Redesigning a minibinder against a NIPSNAP domain-containing protein

The target was a NIPSNAP domain-containing protein, possibly one domain of a longer chain. Its site combined a helical surface, where nonpolar side chains lay among acidic ones, with neighbouring strands.

Target sequence: MKVIMRTTVKIVPGKMAEYMEVDKKGEAIAIRAGGSPWKRYGCLSGDSSHTLVYDTEFDSLAAMEAFLEKMFADPERQQLIAKSDACIVSHENELLMPMPMH

Starting minibinder, 94 residues: DDDDDDDEEIFEEMFQAVLRLIIFLGRKYGDDEDELEEFKEEFKEKFESMSEEEQEEFAKYALRVLLRFIRFNGGSKESFYDLMRAIKDYIENQ

Computed backbone of the complex, before any changes:
Amino acid sequence: MKVIMRTTVKIVPGKMAEYMEVDKKGEAIAIRAGGSPWKRYGCLSGDSSHTLVYDTEFDSLAAMEAFLEKMFADPERQQLIAKSDACIVSHENELLMPMPMH
Amino acid sequence: DDDDDDDEEIFEEMFQAVLRLIIFLGRKYGDDEDELEEFKEEFKEKFESMSEEEQEEFAKYALRVLLRFIRFNGGSKESFYDLMRAIKDYIENQ
Repeated sequence: MKVIMRTTVKIVPGKMAEYMEVDKKGEAIAIRAGGSPWKRYGCLSGDSSHTLVYDTEFDSLAAMEAFLEKMFADPERQQLIAKSDACIVSHENELLMPMPMH
Repeated sequence: DDDDDDDEEIFEEMFQAVLRLIIFLGRKYGDDEDELEEFKEEFKEKFESMSEEEQEEFAKYALRVLLRFIRFNGGSKESFYDLMRAIKDYIENQ
């Protein structure tokens, strides 16, 4: 069963350009760990100038688990975490599944 | 009633994935394999002792705790032990 990880990131005002460079490197690491290219969304309402939303789809919980293990093992990811943290106010993950309506 | 069986399977699958990820993190960032094995067994035994409704709540809580600590998993032993403490506290309050 497919699952979706939704990540909401609040960016420090003035740090969006710096964050986007970290984002590019983060996506490259995620792709070599077996993840899909990130679907990125800006917000049209609320605190929209500083909020990014990402959806990442996995074919199963097992696929997501394998992906996370590879991400945690990647030494370049470790270096990026400090740079990412300097650019963000907050970061939240949600795990979603298709809702069967039958 | 049979329509709910798929939901139960996803929460058990979710629990097992969360357990494996926490053990993986503990082997990478923790420093006491005996403590980690004891935690693993306590975590599994508590889950198995629960009702279906309690298992769903526990799996959702454990996942939420794991997802919060992933952001700050910068290789810190302290952040891993905060994760373990949050789950142990939940177990003790049931």

Helix 1 of the binder ran along target L61, E65, L68, E69 and F72, while helix 3 met target L68 and F72 and the strand residues H91, N93 and L95. Nothing was measured in a laboratory: every structure and every effect was a computed prediction. Each round applied substitutions to the best design so far, called the parent.

In round 1, K28M in helix 1 was predicted to weaken binding. The lysine had only grazed target F72, and the variant could not be placed reliably on the target, so the contacts did not explain the loss.

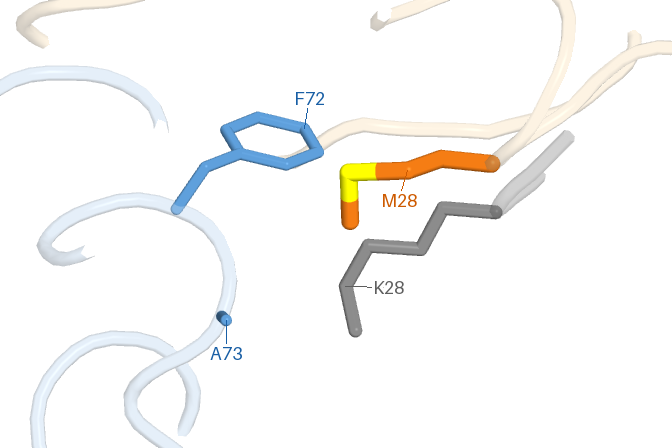
K28M beside target F72 and A73, with the old side chain gray, the new one orange and target residues blue. The close-ups each come from a single predicted structure, whose polar contacts are dashed; the text counts only contacts that most of the models share.

Round 2 tried R20K+L67D, and predicted affinity fell. Binder R20 in helix 1 had formed a salt bridge with target E65, and L67 in helix 3 had rested against target N93. The variant's position was uncertain. Lysine keeps the charge with less reach, whereas aspartate is costly to shield from water, and either could have been responsible.

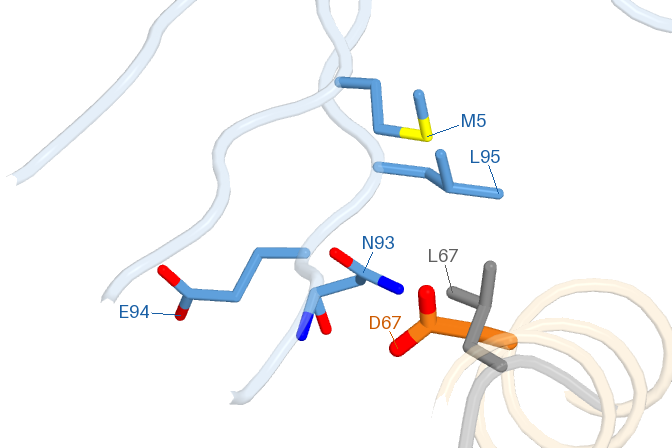
L67D with target M5, N93, E94 and L95.

L67R, alone in round 3, was expected to reduce affinity. No dependable arrangement emerged to replace the leucine's packing on target N93. Charges of both signs had now fared poorly here, suggesting a preference for a nonpolar side chain, although only arginine was tested separately.

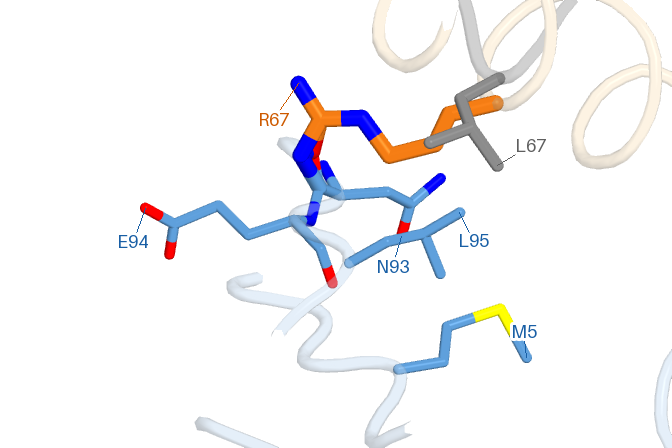
L67R with target M5, N93, E94 and L95.

Round 4 introduced A17V in helix 1, and the variant was predicted to bind far more tightly. Alanine had touched only target E65, whereas valine also reached target L61. Elsewhere, binder M14 gained packing on target L61, and binder Y29 a hydrogen bond to the backbone of target F72. The two added methyl groups probably filled a gap and helped seat the helix. This design became the parent.

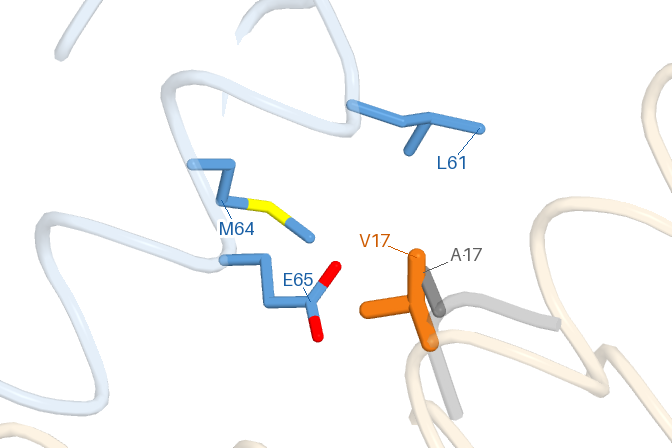
A17V with target L61, M64 and E65.

D7V, in round 5, was predicted to be tolerated, with no clear change. The aspartate, early in helix 1, had only brushed target M97, and valine made no lasting contact, as might be expected at the rim of an interface. Binder I10 picked up packing on target L61, but the parent was retained.

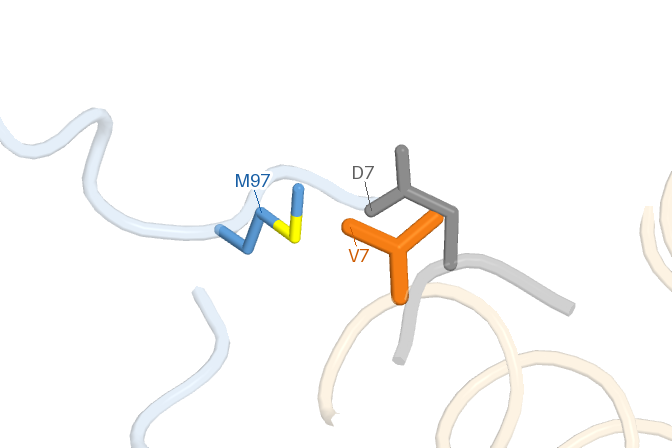
D7V near target M97.

With L66W in round 6, predicted affinity fell. This helix 3 leucine had lacked a consistent target partner. Tryptophan reached target L68, but binder Y29 lost its hydrogen bond to the backbone of target F72. The large ring may have made its contact at the price of shifting the neighbouring helix.

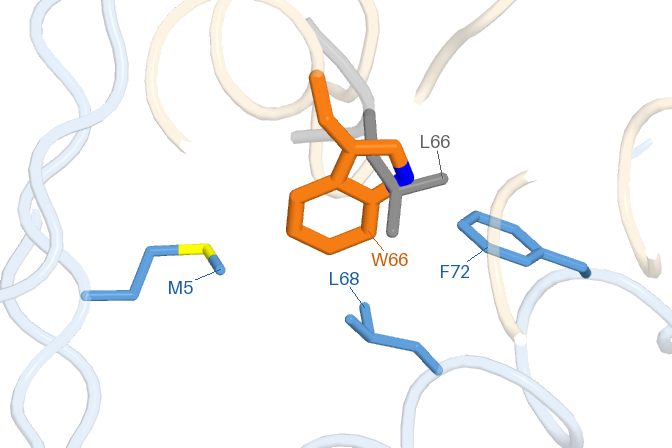
L66W with target M5, L68 and F72.

Round 7 combined F24W+K28V+Y29F in helix 1 and was predicted to be damaging. Tryptophan kept the phenylalanine's packing on target E69 and F72 and added A73, while valine gave up the lysine's glancing contacts. Without the tyrosine hydroxyl, binder position 29 lost its hydrogen bonds to target Q78 and the F72 backbone. Those losses may have outweighed the new packing, which also included binder F69 on target F72.

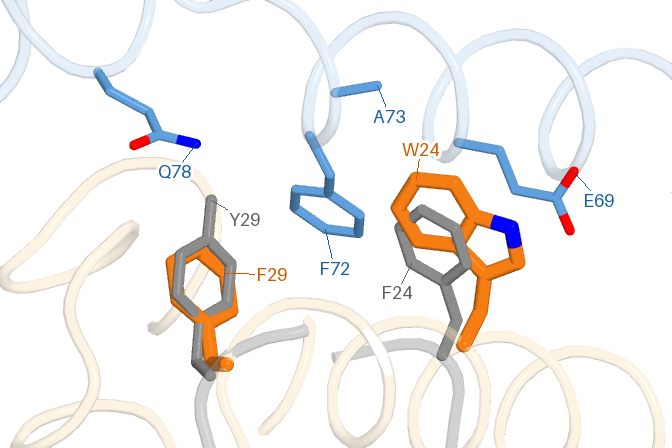
F24W+Y29F with target E69, F72, A73 and Q78.

The R68L variant of round 8 was predicted to bind more weakly. The helix 3 arginine had skimmed target H91 and E92, and leucine settled against H91. Binder I10 and L21 also gained packing on target L61 and F72, respectively, so the contacts did not account for the decline.

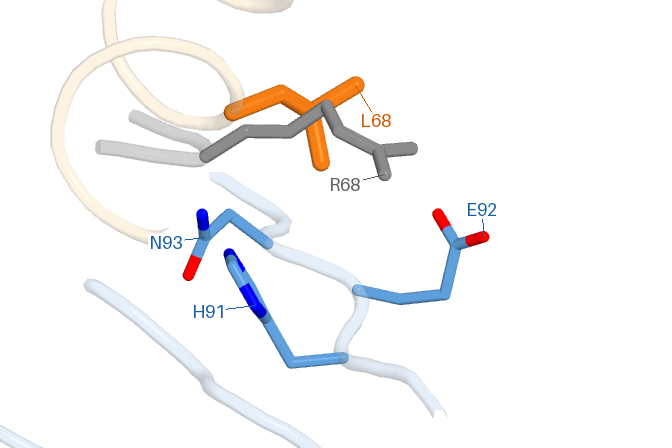
R68L with target H91, E92 and N93.

In round 9, E13F+R71L was expected to reduce affinity greatly. In the parent, E13 of helix 1 lay against target L61, and R71 of helix 3 against target T7. Both substitutions exchanged a charged side chain for a hydrophobic one, but no credible complex resulted, and their effects could not be separated.

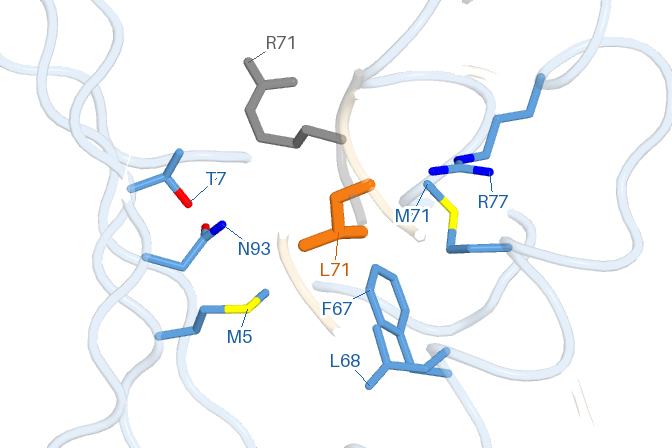
R71L laid onto the parent's pose, with target residues including M5, T7, R77 and N93.

Predicted affinity fell sharply with R20M+L63V+L67I in round 10. Methionine could not preserve the salt bridge from binder R20 to target E65. In helix 3, L63 and L67 had covered target L95 and N93, and their replacements, although nonpolar, branch closer to the backbone and suit helices less well. With the variant's placement unresolved, charge and shape both remained possible causes.

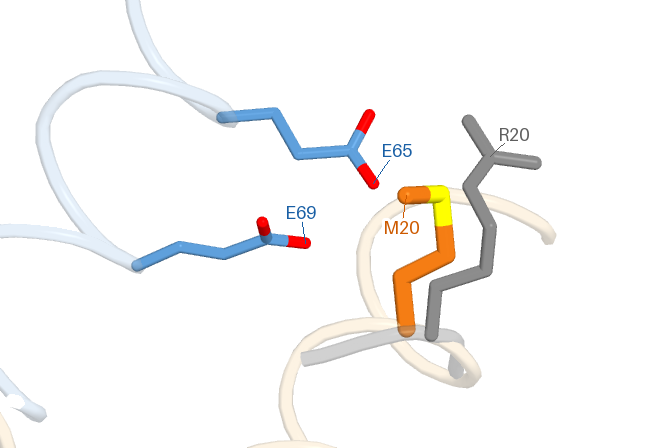
R20M laid onto the parent's pose, with target E65 and E69.

Round 11 brought L25E+L66A, which was predicted to be severely damaging. Binder L25 in helix 1 had leaned on target F72, whereas binder L66 had no regular contact across the interface. The variant found no convincing fit. A carboxylate is a poor partner for an aromatic face, though shortening position 66 might also have loosened the binder's own packing.

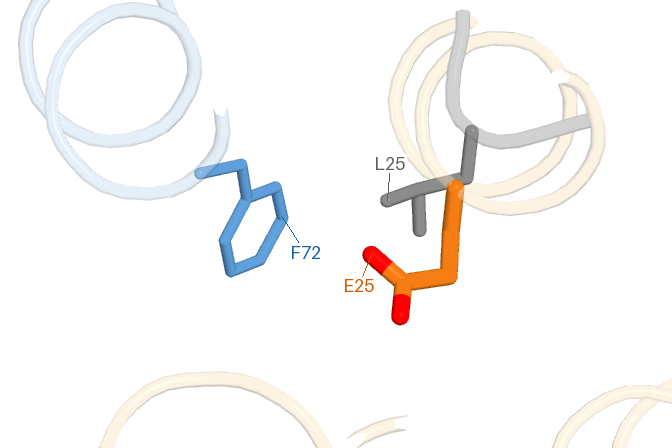
L25E beside target F72.

L21R, in round 12, gave a design predicted to bind far more weakly. The leucine had sat midway along the contact face of helix 1, against target E65, L68 and E69. Two nearby glutamates might seem to invite arginine, yet the complex could not be modelled with confidence. The leucine probably fitted against target L68 and the hydrocarbon stems of those glutamates, where a long, charged side chain was unsuitable.

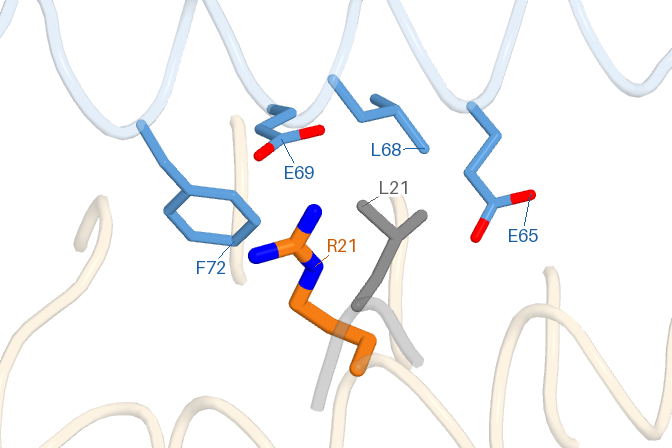
L21R with target E65, L68, E69 and F72.

Round 13 tested L66M+R71E+F72T, and predicted affinity dropped steeply. Binder L66 had no persistent partner, R71 had touched target T7, and binder F72, in the loop after helix 3, had lain against target H91. No trustworthy structure showed what replaced these contacts. The charge reversal was one plausible cause, but it was not isolated.

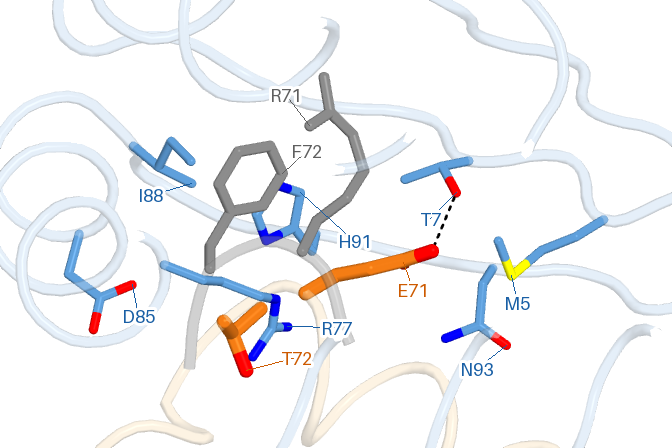
Binder R71E+F72T with target residues including T7, D85, I88 and H91.

V17Y, in round 14, was expected to reduce affinity by a wide margin. Valine had fitted against target L61 and E65, and the tyrosine variant had no well-defined binding position. Taken with the original alanine, this suggested a space of limited size, which alanine underfilled and tyrosine overfilled.

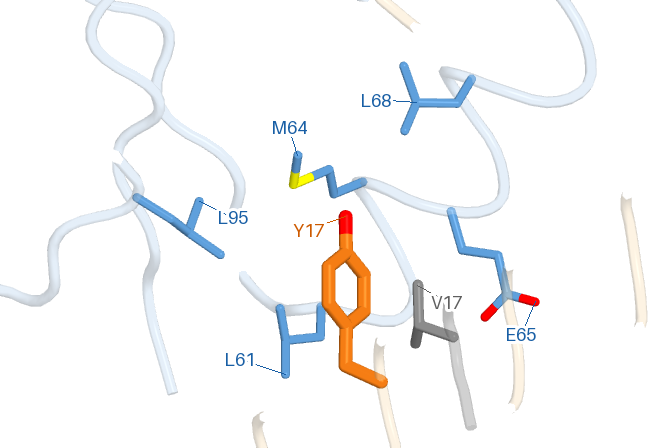
V17Y with target L61, M64, E65, L68 and L95.

In round 15, R68Y+N73I left predicted affinity essentially unchanged. Tyrosine packed against target H91, as leucine had earlier, again without an overall benefit. In the loop, isoleucine made only the same faint contact with target I81 and D85 as asparagine. The parent still carried A17V alone.

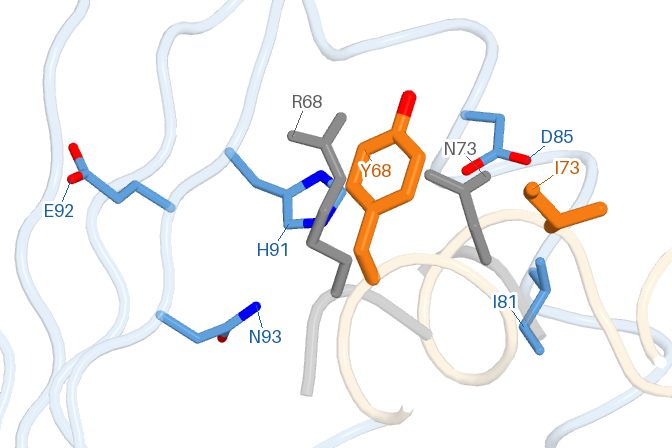
R68Y+N73I with target I81, D85, H91, E92 and N93.

Round 16 paired I70H+G75H, which was expected to enhance affinity. In helix 3, H70 kept the isoleucine's packing on target F72 and its backbone hydrogen bond to target R77, while adding contact with target L68 and M71 and a further hydrogen bond to R77. In the loop, glycine had scarcely reached target Q78, but H75 lay against target F72 and Q78, hydrogen-bonded to R77 and made a backbone hydrogen bond to Q78. Binder R68 also gained packing on target H91. Histidine's flat ring and polar nitrogens plausibly suited this mixed surface, though neither substitution could be credited alone. Both were carried forward.

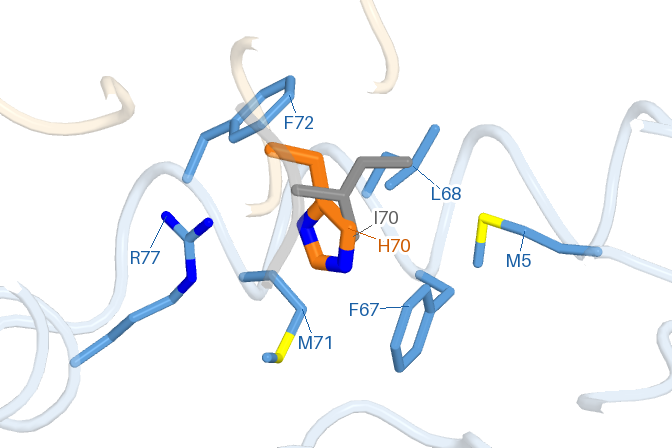
I70H with target M5, F67, L68, M71, F72 and R77.

In round 17, R71G+F72S+N73S was predicted to be advantageous. Glycine exchanged the arginine's packing on target T7 and H91 for a backbone hydrogen bond to H91. Binder F72 had rested on target I88 and H91, whereas S72 touched the target only lightly. Binder N73 had no stable contact, but S73 nestled against target I81 and A82 and hydrogen-bonded to D85 through both backbone and side chain. Binder K28 and R68 lost packing, and Y29 lost its bond to the target F72 backbone. Smaller residues may together have let the turn sit closer, and all three were kept.

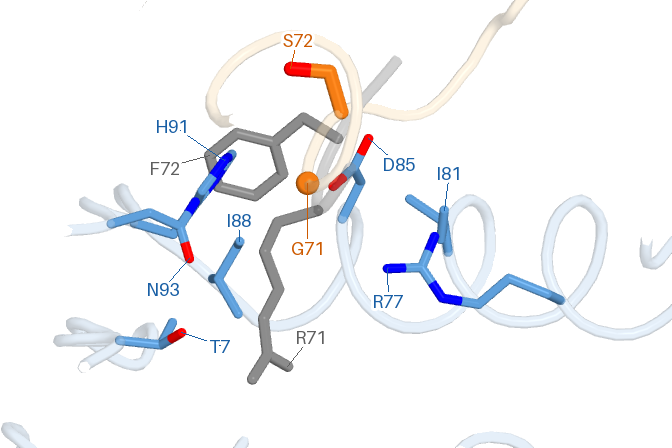
Binder R71G+F72S with target residues including T7, I81, D85, I88 and H91.

The best design overall was therefore A17V+I70H+R71G+F72S+N73S+G75H. It was predicted to bind far more tightly than the starting design, with moderate confidence in the modelled interface.

Final sequence: DDDDDDDEEIFEEMFQVVLRLIIFLGRKYGDDEDELEEFKEEFKEKFESMSEEEQEEFAKYALRVLLRFHGSSGHSKESFYDLMRAIKDYIENQ

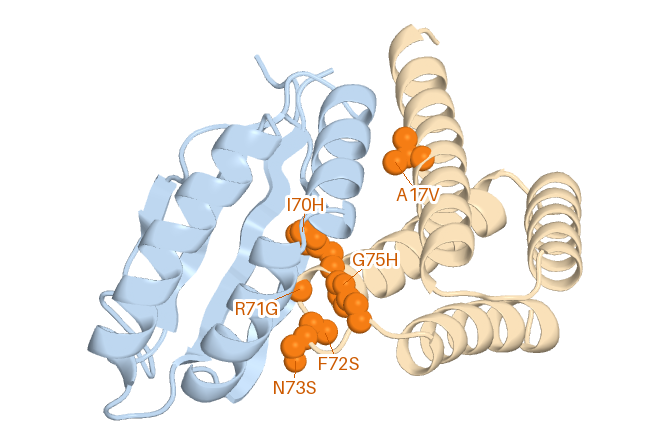
The final complex, with the target pale blue, the binder pale orange and side chains that differ from the start as orange spheres.

Against this target, the predictions favored a largely nonpolar face on binder helix 1: a compact valine at 17 near target L61 and E65, leucine at 21 against target L68 and its neighbouring glutamates, and leucine at 25 on target F72. Binder R20 supplied a salt bridge to target E65, although its value was never tested alone. In helix 3, leucines at 63 and 67 covered target L95 and N93. Around the end of that helix, the predictions favored two sets of residues: histidines at 70 and 75 beside target F72, R77 and Q78, and small residues at 71 to 73 that allowed hydrogen bonds to target H91 and D85.

The predictions disfavored arginine at binder positions 21 and 67, tyrosine at 17, tryptophan at 66, methionine at 28 and leucine at 68. Less directly, combined substitutions argued against acidic residues at 25, 67 and 71. Extra hydrophobic contact was not sufficient in itself, and the computed gains came with a modest increase in size on helix 1 and with packing joined to hydrogen bonding around the loop.